Engineering an antibody Fv against a PemK/MazF family toxin

The target was a PemK/MazF family toxin from a type II toxin-antitoxin system of Bacteroidota.

Target sequence: MSFQQGDIVWVDFPFTDGTQTKPRPALVISNEVVNDTGDYILIQITSKVKKDGLSLELTSEDYQEAPLEIKSFIRFHKIFILNESLILSKKTAITKTFKEKVIDSILSLLK

The binder was an antibody Fv, numbered here sequentially along each chain.

Starting sequences: VH: EVQLVQSGAEVKKPGASVKVSCKASGYTFTDSYLHWVRQAPGQGLEWIGGINPNTGRTFYRRKFQGRVTMTADTSTSTVYMELSSLRSEDTAVYYCARQDLTGFNGFLYWGQGTLVTVSS VL: DVQVTQSPSSLSASVGDRVTITCRSSQSDDEGWSHYFLSWYLHKPGKAPQLLIYEASKRASGVPDRFSGSGSGTDFTLTISSLQPEDFATYYCQQGLYSSYTFGQGTKVEIK

Modelled complex:
């Protein structure tokens, strides 16, 4: 599996009962050190507007490739790990500049 | 060139099992999900389930849970679908199909189909 | 399971007609992502299905531009702007949601 840091991927997001999944977009934030294990560190992407100061809006300039068609937000506190078996496909990718902004936002929560 | 080549037609009796193979070529076998879809005579397309050939993770339509098993053999680039406890309504053409991991989620490439006939 | 219903089940039309087929899912995604997993296929007897439309509105490679798709949520449409003789086939929509890739029951399009 060859997803890279900065990819936006479709993931099979499991329900709590484990019997069903639903597709969700997520941003790959891990680099090759993690990705080469087959596990990926991801951040939730949502279409819902939140007022808690924990979202970064994706604008058309933030995509390296085709933008998502729905106004979308990075929830930069919603970090999770999935094995590649739950990643369906790559949808698009973000720019290097926006990737740095996302990483800086995460780090601001950890200082 | 991407190709999915399936095993030949099968005739089975009720209660038996059938195992259909789908050999992939022209791409990295472990990079794409493979799905199974069938069409019974006079009926529409019916999705059965899929497999991630890299990890062996399977997901089946609930109707087939307990009767279907999908496996992958990376050494031969082949996926298998085994359907057990066959009934006459399982008579159908069975297709394997590749879900594209690059750019969209549709089933772009299909095998030629395998006719499975279940009759007493 | 998600149920997917097409309308009409069959139709007859003349060459040059505009044809519209609808697809309705019993459920949609609460964040609006379901159209990304909505596809349309053409199926002729004796042949494997052919992908026409993916992500509700995008044509697969090599598909003529007379085929177009639209829709979101639970309601989707395939349109053939000017029907050609080779468009005699059965058409299927497919919705991926909740661990399943459900096909509609199909729409048979007969020329004449």

The site on the toxin combined nonpolar residues, including Trp10, Pro23, Pro25, Ile70 and Leu88, with polar and charged ones, including Arg24, Thr46, Ser47, Lys48, Glu69 and Lys91. Every structure and binding outcome described here was computed rather than measured. Binder residues are marked heavy or light, and all others belong to the target.

1. The first trial made heavy p.Tyr33Phe + light p.Trp33Phe, and predicted binding worsened greatly. Without its hydroxyl, heavy residue 33 no longer hydrogen-bonded to the backbone of Ser85 and Ile87. The smaller light Phe33 still lay against Trp10, Pro25 and Ile70 but lost Arg24, Ser47 and Leu68. Either loss could have mattered, and the starting design remained the running best.

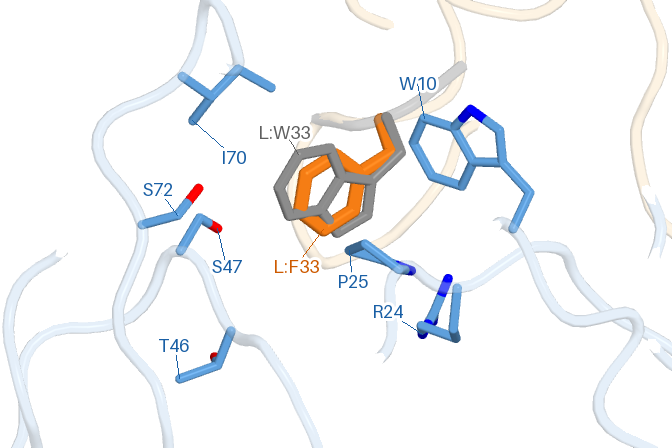
Light p.Trp33Phe beside target Trp10, Pro25 and Ile70, with the old side chain gray, the new one orange and target residues blue. The close-ups each come from a single predicted structure, whose polar contacts are dashed; the text goes by what most predictions agree on, which may be fewer bonds.

2. With heavy p.Arg57Tyr + light p.Trp33Arg + light p.Tyr36Met + light p.Phe37Met in the binder, predicted affinity fell sharply. The complex could not be modelled reliably, so only the old contacts offered clues. The light-chain aromatic rings had all rested against Trp10, and heavy Arg57 had paired with Asp12. Charged or flexible replacements plausibly suited the nonpolar surface around Trp10 less well.

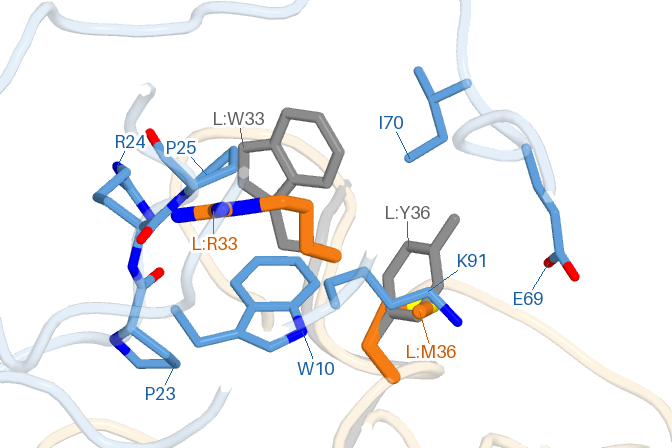
Light p.Trp33Arg + light p.Tyr36Met, laid onto the earlier pose, near target Trp10, Glu69 and Ile70.

3. Against heavy p.Asn54His + heavy p.Arg57Tyr + light p.Glu55Trp + light p.Lys58Arg, the running best was predicted to be much the better binder. The variant had no dependable placement. Its uncharged aromatic residues could not reproduce the salt bridges from heavy Arg57 to Asp12 and light Glu55 to Lys91, which may have contributed.

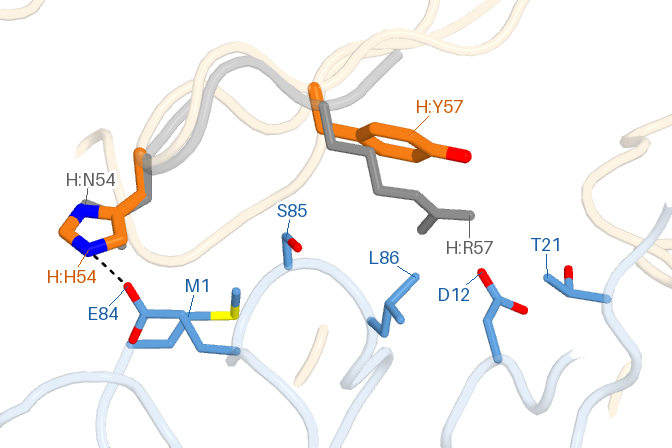
Heavy p.Arg57Tyr + heavy p.Asn54His near target Asp12, Glu84 and Ser85.

4. Heavy p.Leu34Ile + heavy p.Leu101Phe + heavy p.Asn105Ser + light p.Asp30Gly was expected to give a looser binder than the running best. Heavy Phe101 met Met1 instead of Ser89, and the shorter heavy Ser105 lost the hydrogen bond to Ser89. Light Gly30 gave up salt bridges to Arg24 and Lys48. A new bridge from light Glu31 to Arg24 apparently did not compensate.

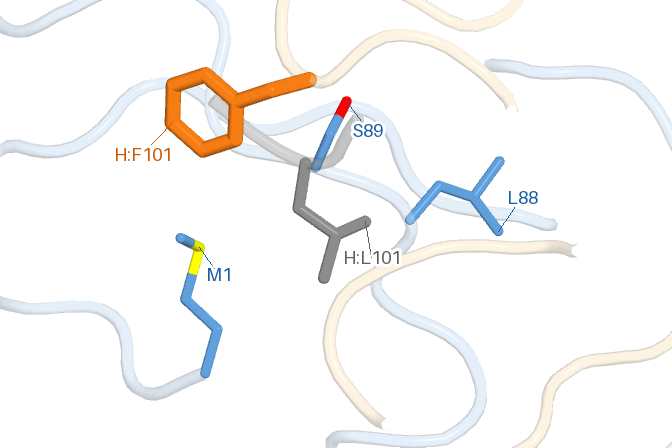
Heavy p.Leu101Phe with target Met1, Leu88 and Ser89.

5. Consider heavy p.Tyr33Asn + heavy p.Arg57Ile + light p.His35Arg + light p.Tyr101Thr. Predicted affinity was raised, and this variant became the running best. The changed residues mostly shed contacts: heavy Asn33 left the interface, heavy Ile57 could not bridge to Asp12, and light Arg35 kept Ile70 but not Glu69. Elsewhere, the backbone of light Ser28 gained a hydrogen bond to Lys22, and light Trp33 reached Ile45 and Thr46. The first light-chain loop may have seated better, although no single change could be credited.

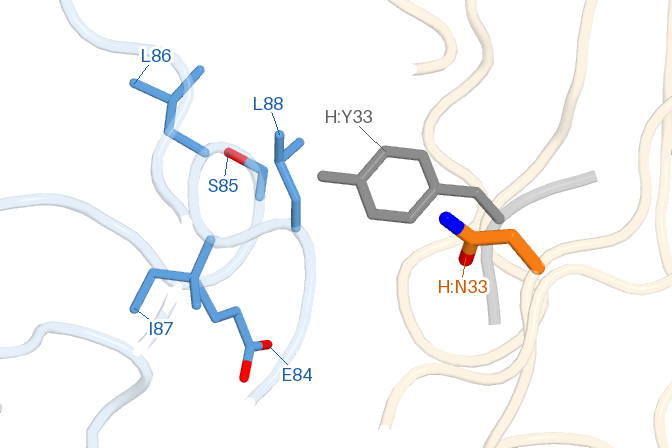
Heavy p.Tyr33Asn beside target Ser85, Ile87 and Leu88.

6. For predicted binding, light p.Ser28Asn + light p.Glu31Asp + light p.Tyr36Phe + light p.Glu55Asn was very harmful. No trustworthy complex emerged. Light Glu31 had hydrogen-bonded to Thr46 and Ser47, and light Tyr36 to the backbone of Glu69, while light Glu55 had paired with Lys91. Even modest changes in length, hydroxyl groups or charge could have disrupted such precise interactions.

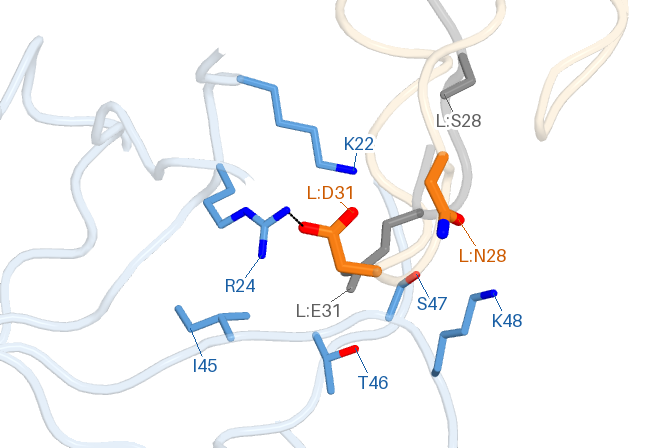
Light p.Glu31Asp + light p.Ser28Asn near target Lys22, Thr46 and Ser47.

7. This trial made heavy p.Ile57Arg + heavy p.Leu101Ile, and predicted binding held about level. The restored heavy Arg57 only grazed Ser85 and Leu86, without recovering its bridge to Asp12, and heavy residue 101 was marginal before and after. Such peripheral contacts were consistent with little effect. Neither change was kept.

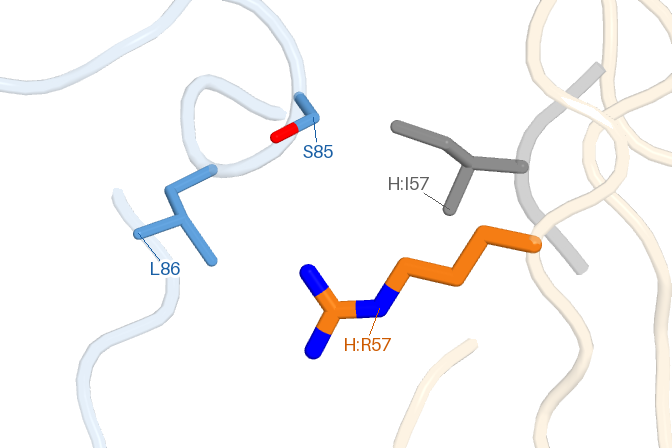
Heavy p.Ile57Arg beside target Ser85 and Leu86.

8. With heavy p.Ile57Arg + light p.Tyr98Gly in the binder, predicted affinity rose, and both changes entered the running best. Heavy Arg57 hydrogen-bonded to the backbone of Ser85. Light Tyr98 had leaned on Leu88, whereas glycine merely skirted Asp12, Pro23 and Leu88. Because the arginine had brought no gain in trial 7, relief of crowding or greater backbone freedom from glycine was a plausible explanation, though neither trial isolated a change.

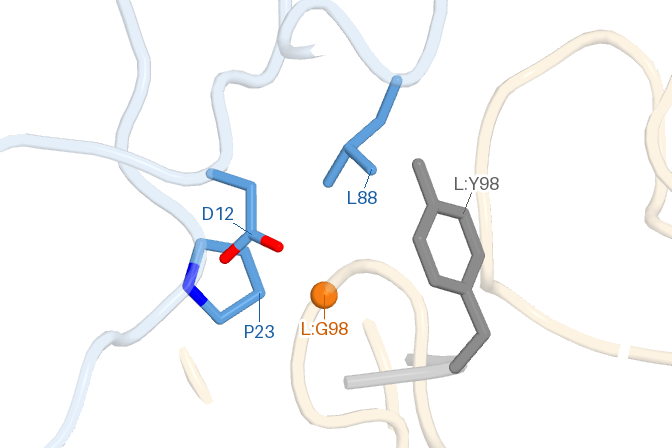
Light p.Tyr98Gly near target Asp12, Pro23 and Leu88, with the old binder laid onto the new pose.

9. Against heavy p.Leu101Phe + heavy p.Asn105Ser + light p.Arg35His + light p.Gly98Tyr, the running best was predicted to bind far better. The binder shifted, with light Tyr98 settling against Phe15 and Lys22, and light Gln27 and light Ser28 losing contacts with Lys22. Neither new heavy residue engaged the target steadily. A hydrogen bond from light His35 to Glu69 and new contacts from heavy Thr102 apparently did not offset the displacement.

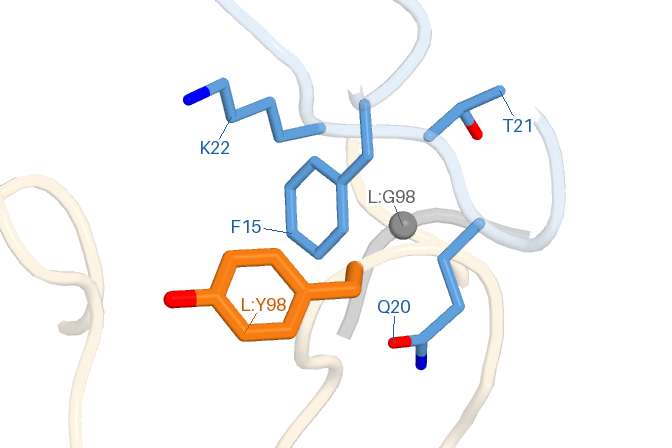
Light p.Gly98Tyr near target Phe15 and Lys22, with the old binder laid onto the new pose.

10. For computed binding, heavy p.Gln99Ala + heavy p.Leu101Tyr + light p.Glu31Lys + light p.Ser99Thr was severely harmful. The binding arrangement became uncertain. In the running best, light Glu31 had bridged to Arg24 and lain beside Lys48, so lysine there probably met repulsion. The hydrogen bond from light Ser99 to Asp12 may also have suffered.

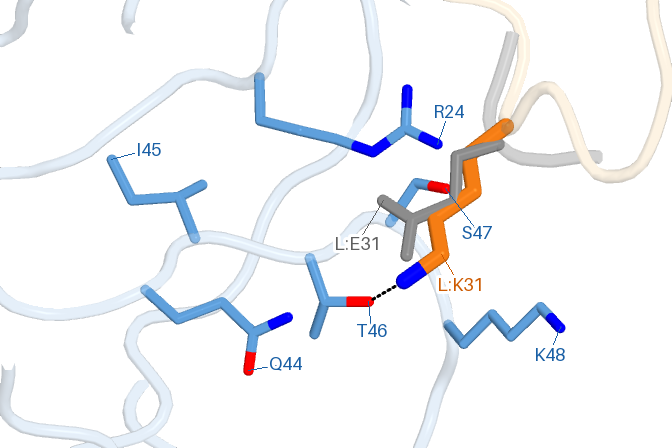
Light p.Glu31Lys among target Arg24, Thr46, Ser47 and Lys48.

11. Consider heavy p.Phe104Ser + light p.Gln27Leu + light p.Glu31Gln + light p.Leu97Tyr. Predicted affinity was lowered relative to the running best. Light Gln31, similar in shape to glutamate but neutral, preserved the hydrogen bonds to Thr46 and Ser47 while losing the bridge to Arg24. This suggested a role for the charge, although light Leu27 also had less contact with Lys22.

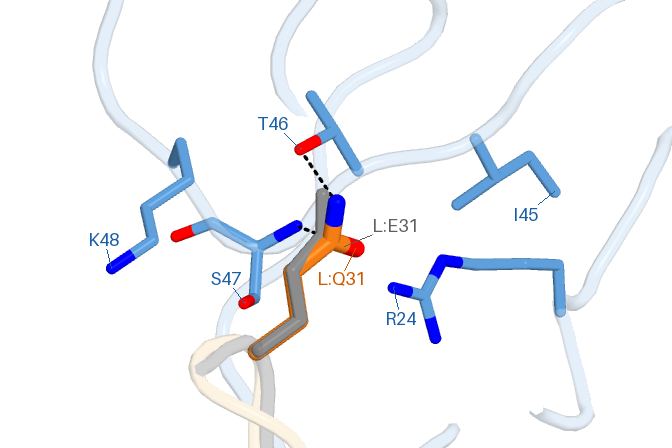
Light p.Glu31Gln with target Arg24, Thr46 and Ser47.

12. For predicted binding, heavy p.Thr30Tyr + light p.Ser28Gln + light p.Trp33Tyr + light p.Arg35His was essentially inconsequential, and the running best was retained. Light Tyr33 stayed against Trp10, Pro25 and Ile70 and added hydrogen bonds to Ser72 and the backbone of Ser47. Its hydroxyl, absent from the phenylalanine of trial 1, may have compensated for the smaller ring. Light Gln28 kept its backbone bond to Lys22, and light His35 bonded to Glu69.

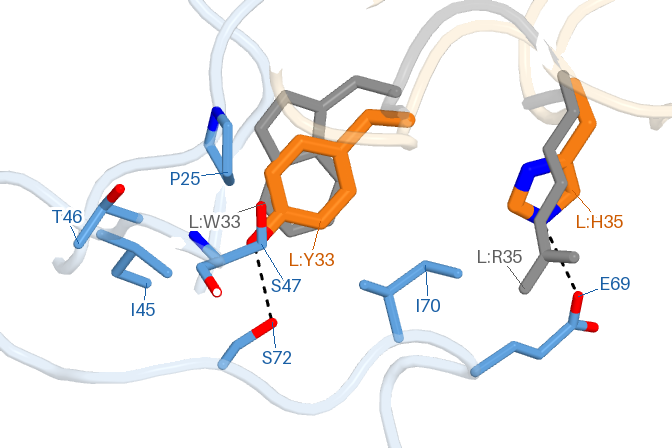
Light p.Trp33Tyr + light p.Arg35His near target Ser47, Glu69, Ile70 and Ser72.

13. This trial made heavy p.Asn54Asp + heavy p.Gly103Gln + light p.Tyr36Arg + light p.Ser99Gly, and predicted binding worsened greatly. The new contacts could not be assigned with confidence. Light Arg36 put a positive charge where a ring had lain against Trp10, Ile70 and Lys91, probably a poor match. Light Gly99 lacked a hydroxyl for Asp12, and the backbone bond from heavy residue 103 to Ser89 may have been disturbed.

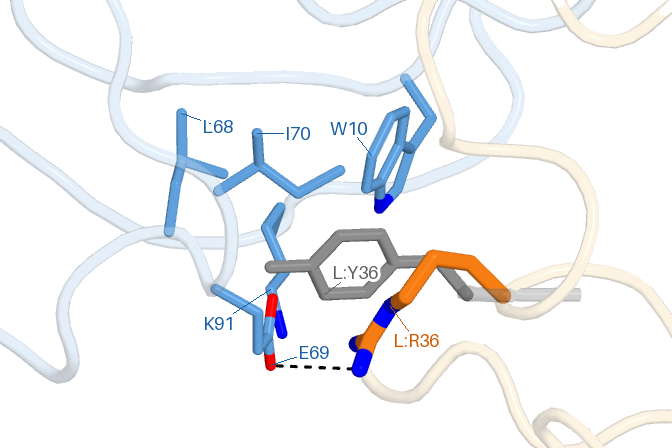
Light p.Tyr36Arg beside target Trp10, Ile70 and Lys91.

14. With heavy p.Gln99Ile + light p.Asp29Lys + light p.Glu31Asp + light p.Gly98Ala in the binder, predicted affinity fell steeply. Light Asp31 kept only its backbone hydrogen bond to Ser47, suggesting that negative charge was insufficient without the reach of glutamate. Light Lys29 gained a backbone bond to Lys22 as light Ser28 lost one, and it brought a like charge near Lys48.

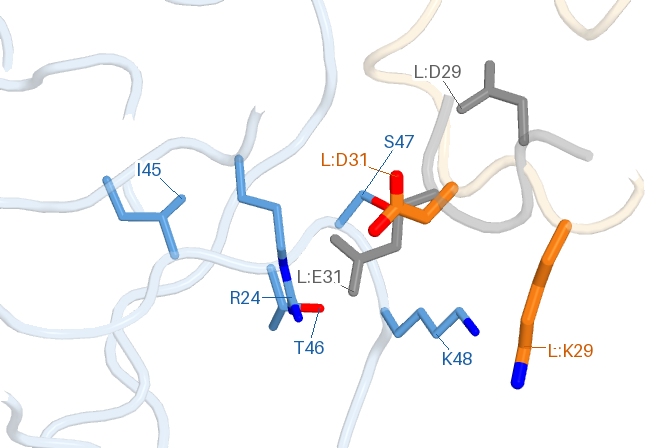
Light p.Glu31Asp + light p.Asp29Lys near target Arg24, Ser47 and Lys48.

15. Against heavy p.Leu101Phe + heavy p.Gly103Tyr + heavy p.Phe104Asn + light p.Arg35His, the running best remained the better predicted binder. Heavy Phe101 met Met1, Leu88 and Ser89, heavy Asn104 hydrogen-bonded to Trp10 and Ser89, and light His35 bonded to Glu69. However, heavy residue 103 lost its backbone bond to Ser89, light Trp33 lost Thr46, and light Tyr36 lost Ile70. These mixed contacts did not clearly explain the result.

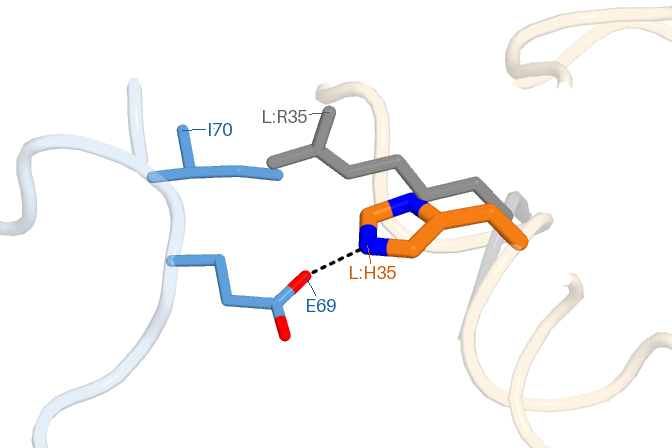
Light p.Arg35His beside target Glu69 and Ile70.

16. Heavy p.Asn54His + heavy p.Leu101Ile was expected to make binding neither appreciably tighter nor looser, and the running best stood. Heavy His54 turned a glancing contact with Glu84 into a hydrogen bond, while heavy Ile101 remained peripheral. At an interface edge, a new hydrogen bond may do little more than replace one with water.

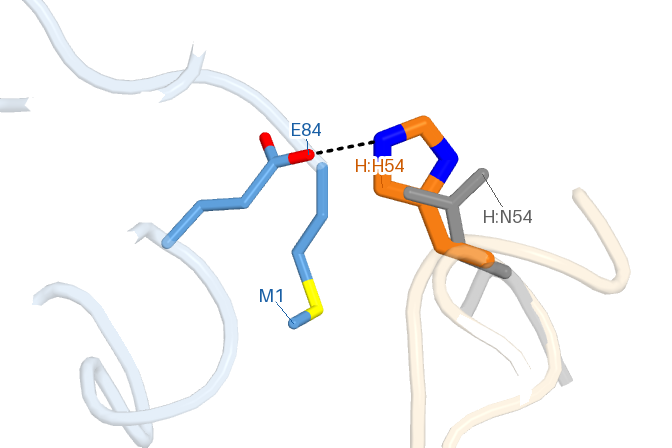
Heavy p.Asn54His with target Met1 and Glu84.

17. Consider heavy p.Phe104Ile + light p.Ser28Arg + light p.Tyr36Glu + light p.Phe37Val. Predicted affinity was greatly lowered, and no reliable orientation was found. Light Tyr36 and light Phe37 had both covered Trp10, a role for which a carboxylate and a small valine seemed poorly suited. Light Arg28 may also have been repelled by Lys22.

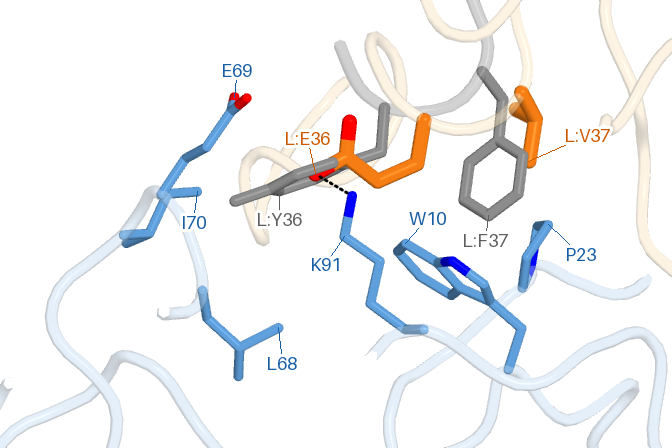
Light p.Tyr36Glu + light p.Phe37Val near target Trp10, Pro23 and Glu69.

The best design overall came from trial 8. It had a confidently modelled interface and was predicted to bind far better than the start. It carried heavy p.Tyr33Asn + light p.His35Arg + light p.Tyr98Gly + light p.Tyr101Thr, heavy position 57 having returned to arginine.

Final sequences: VH: EVQLVQSGAEVKKPGASVKVSCKASGYTFTDSNLHWVRQAPGQGLEWIGGINPNTGRTFYRRKFQGRVTMTADTSTSTVYMELSSLRSEDTAVYYCARQDLTGFNGFLYWGQGTLVTVSS VL: DVQVTQSPSSLSASVGDRVTITCRSSQSDDEGWSRYFLSWYLHKPGKAPQLLIYEASKRASGVPDRFSGSGSGTDFTLTISSLQPEDFATYYCQQGLGSSTTFGQGTKVEIK

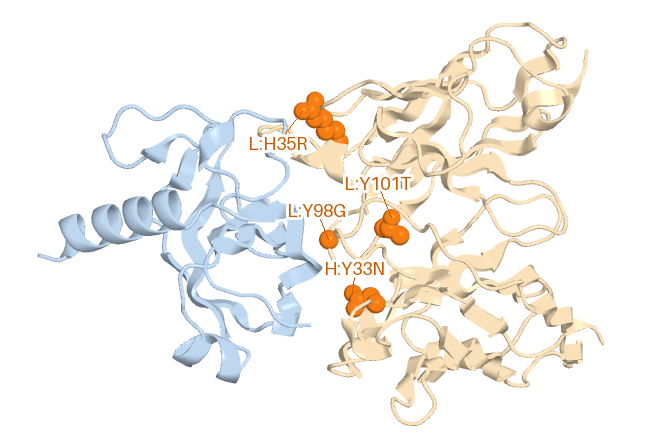
The final complex, with the target pale blue, the binder pale orange and side chains that differ from the start as orange spheres.

The predictions favored an interface carried mainly by the first light-chain loop, although the grouped changes made each positional preference an inference. Aromatic residues at light 33, 36 and 37 suited the surface around Trp10: tryptophan or tyrosine at the first, tyrosine at the second and phenylalanine at the third. Light 31 favored glutamate, with the charge for Arg24 and the length for Thr46 and Ser47. Support came from the backbone of light 28 at Lys22, light Glu55 at Lys91, light Ser99 at Asp12 and heavy Gly103 at Ser89. Glycine was favored at light 98, while heavy 54 and 57 and light 35 tolerated some variation. The predictions disfavored designs that stripped the aromatic cluster, shortened or neutralized light Glu31, placed positive charge near Arg24 and Lys48, or carried an aromatic residue at heavy 101.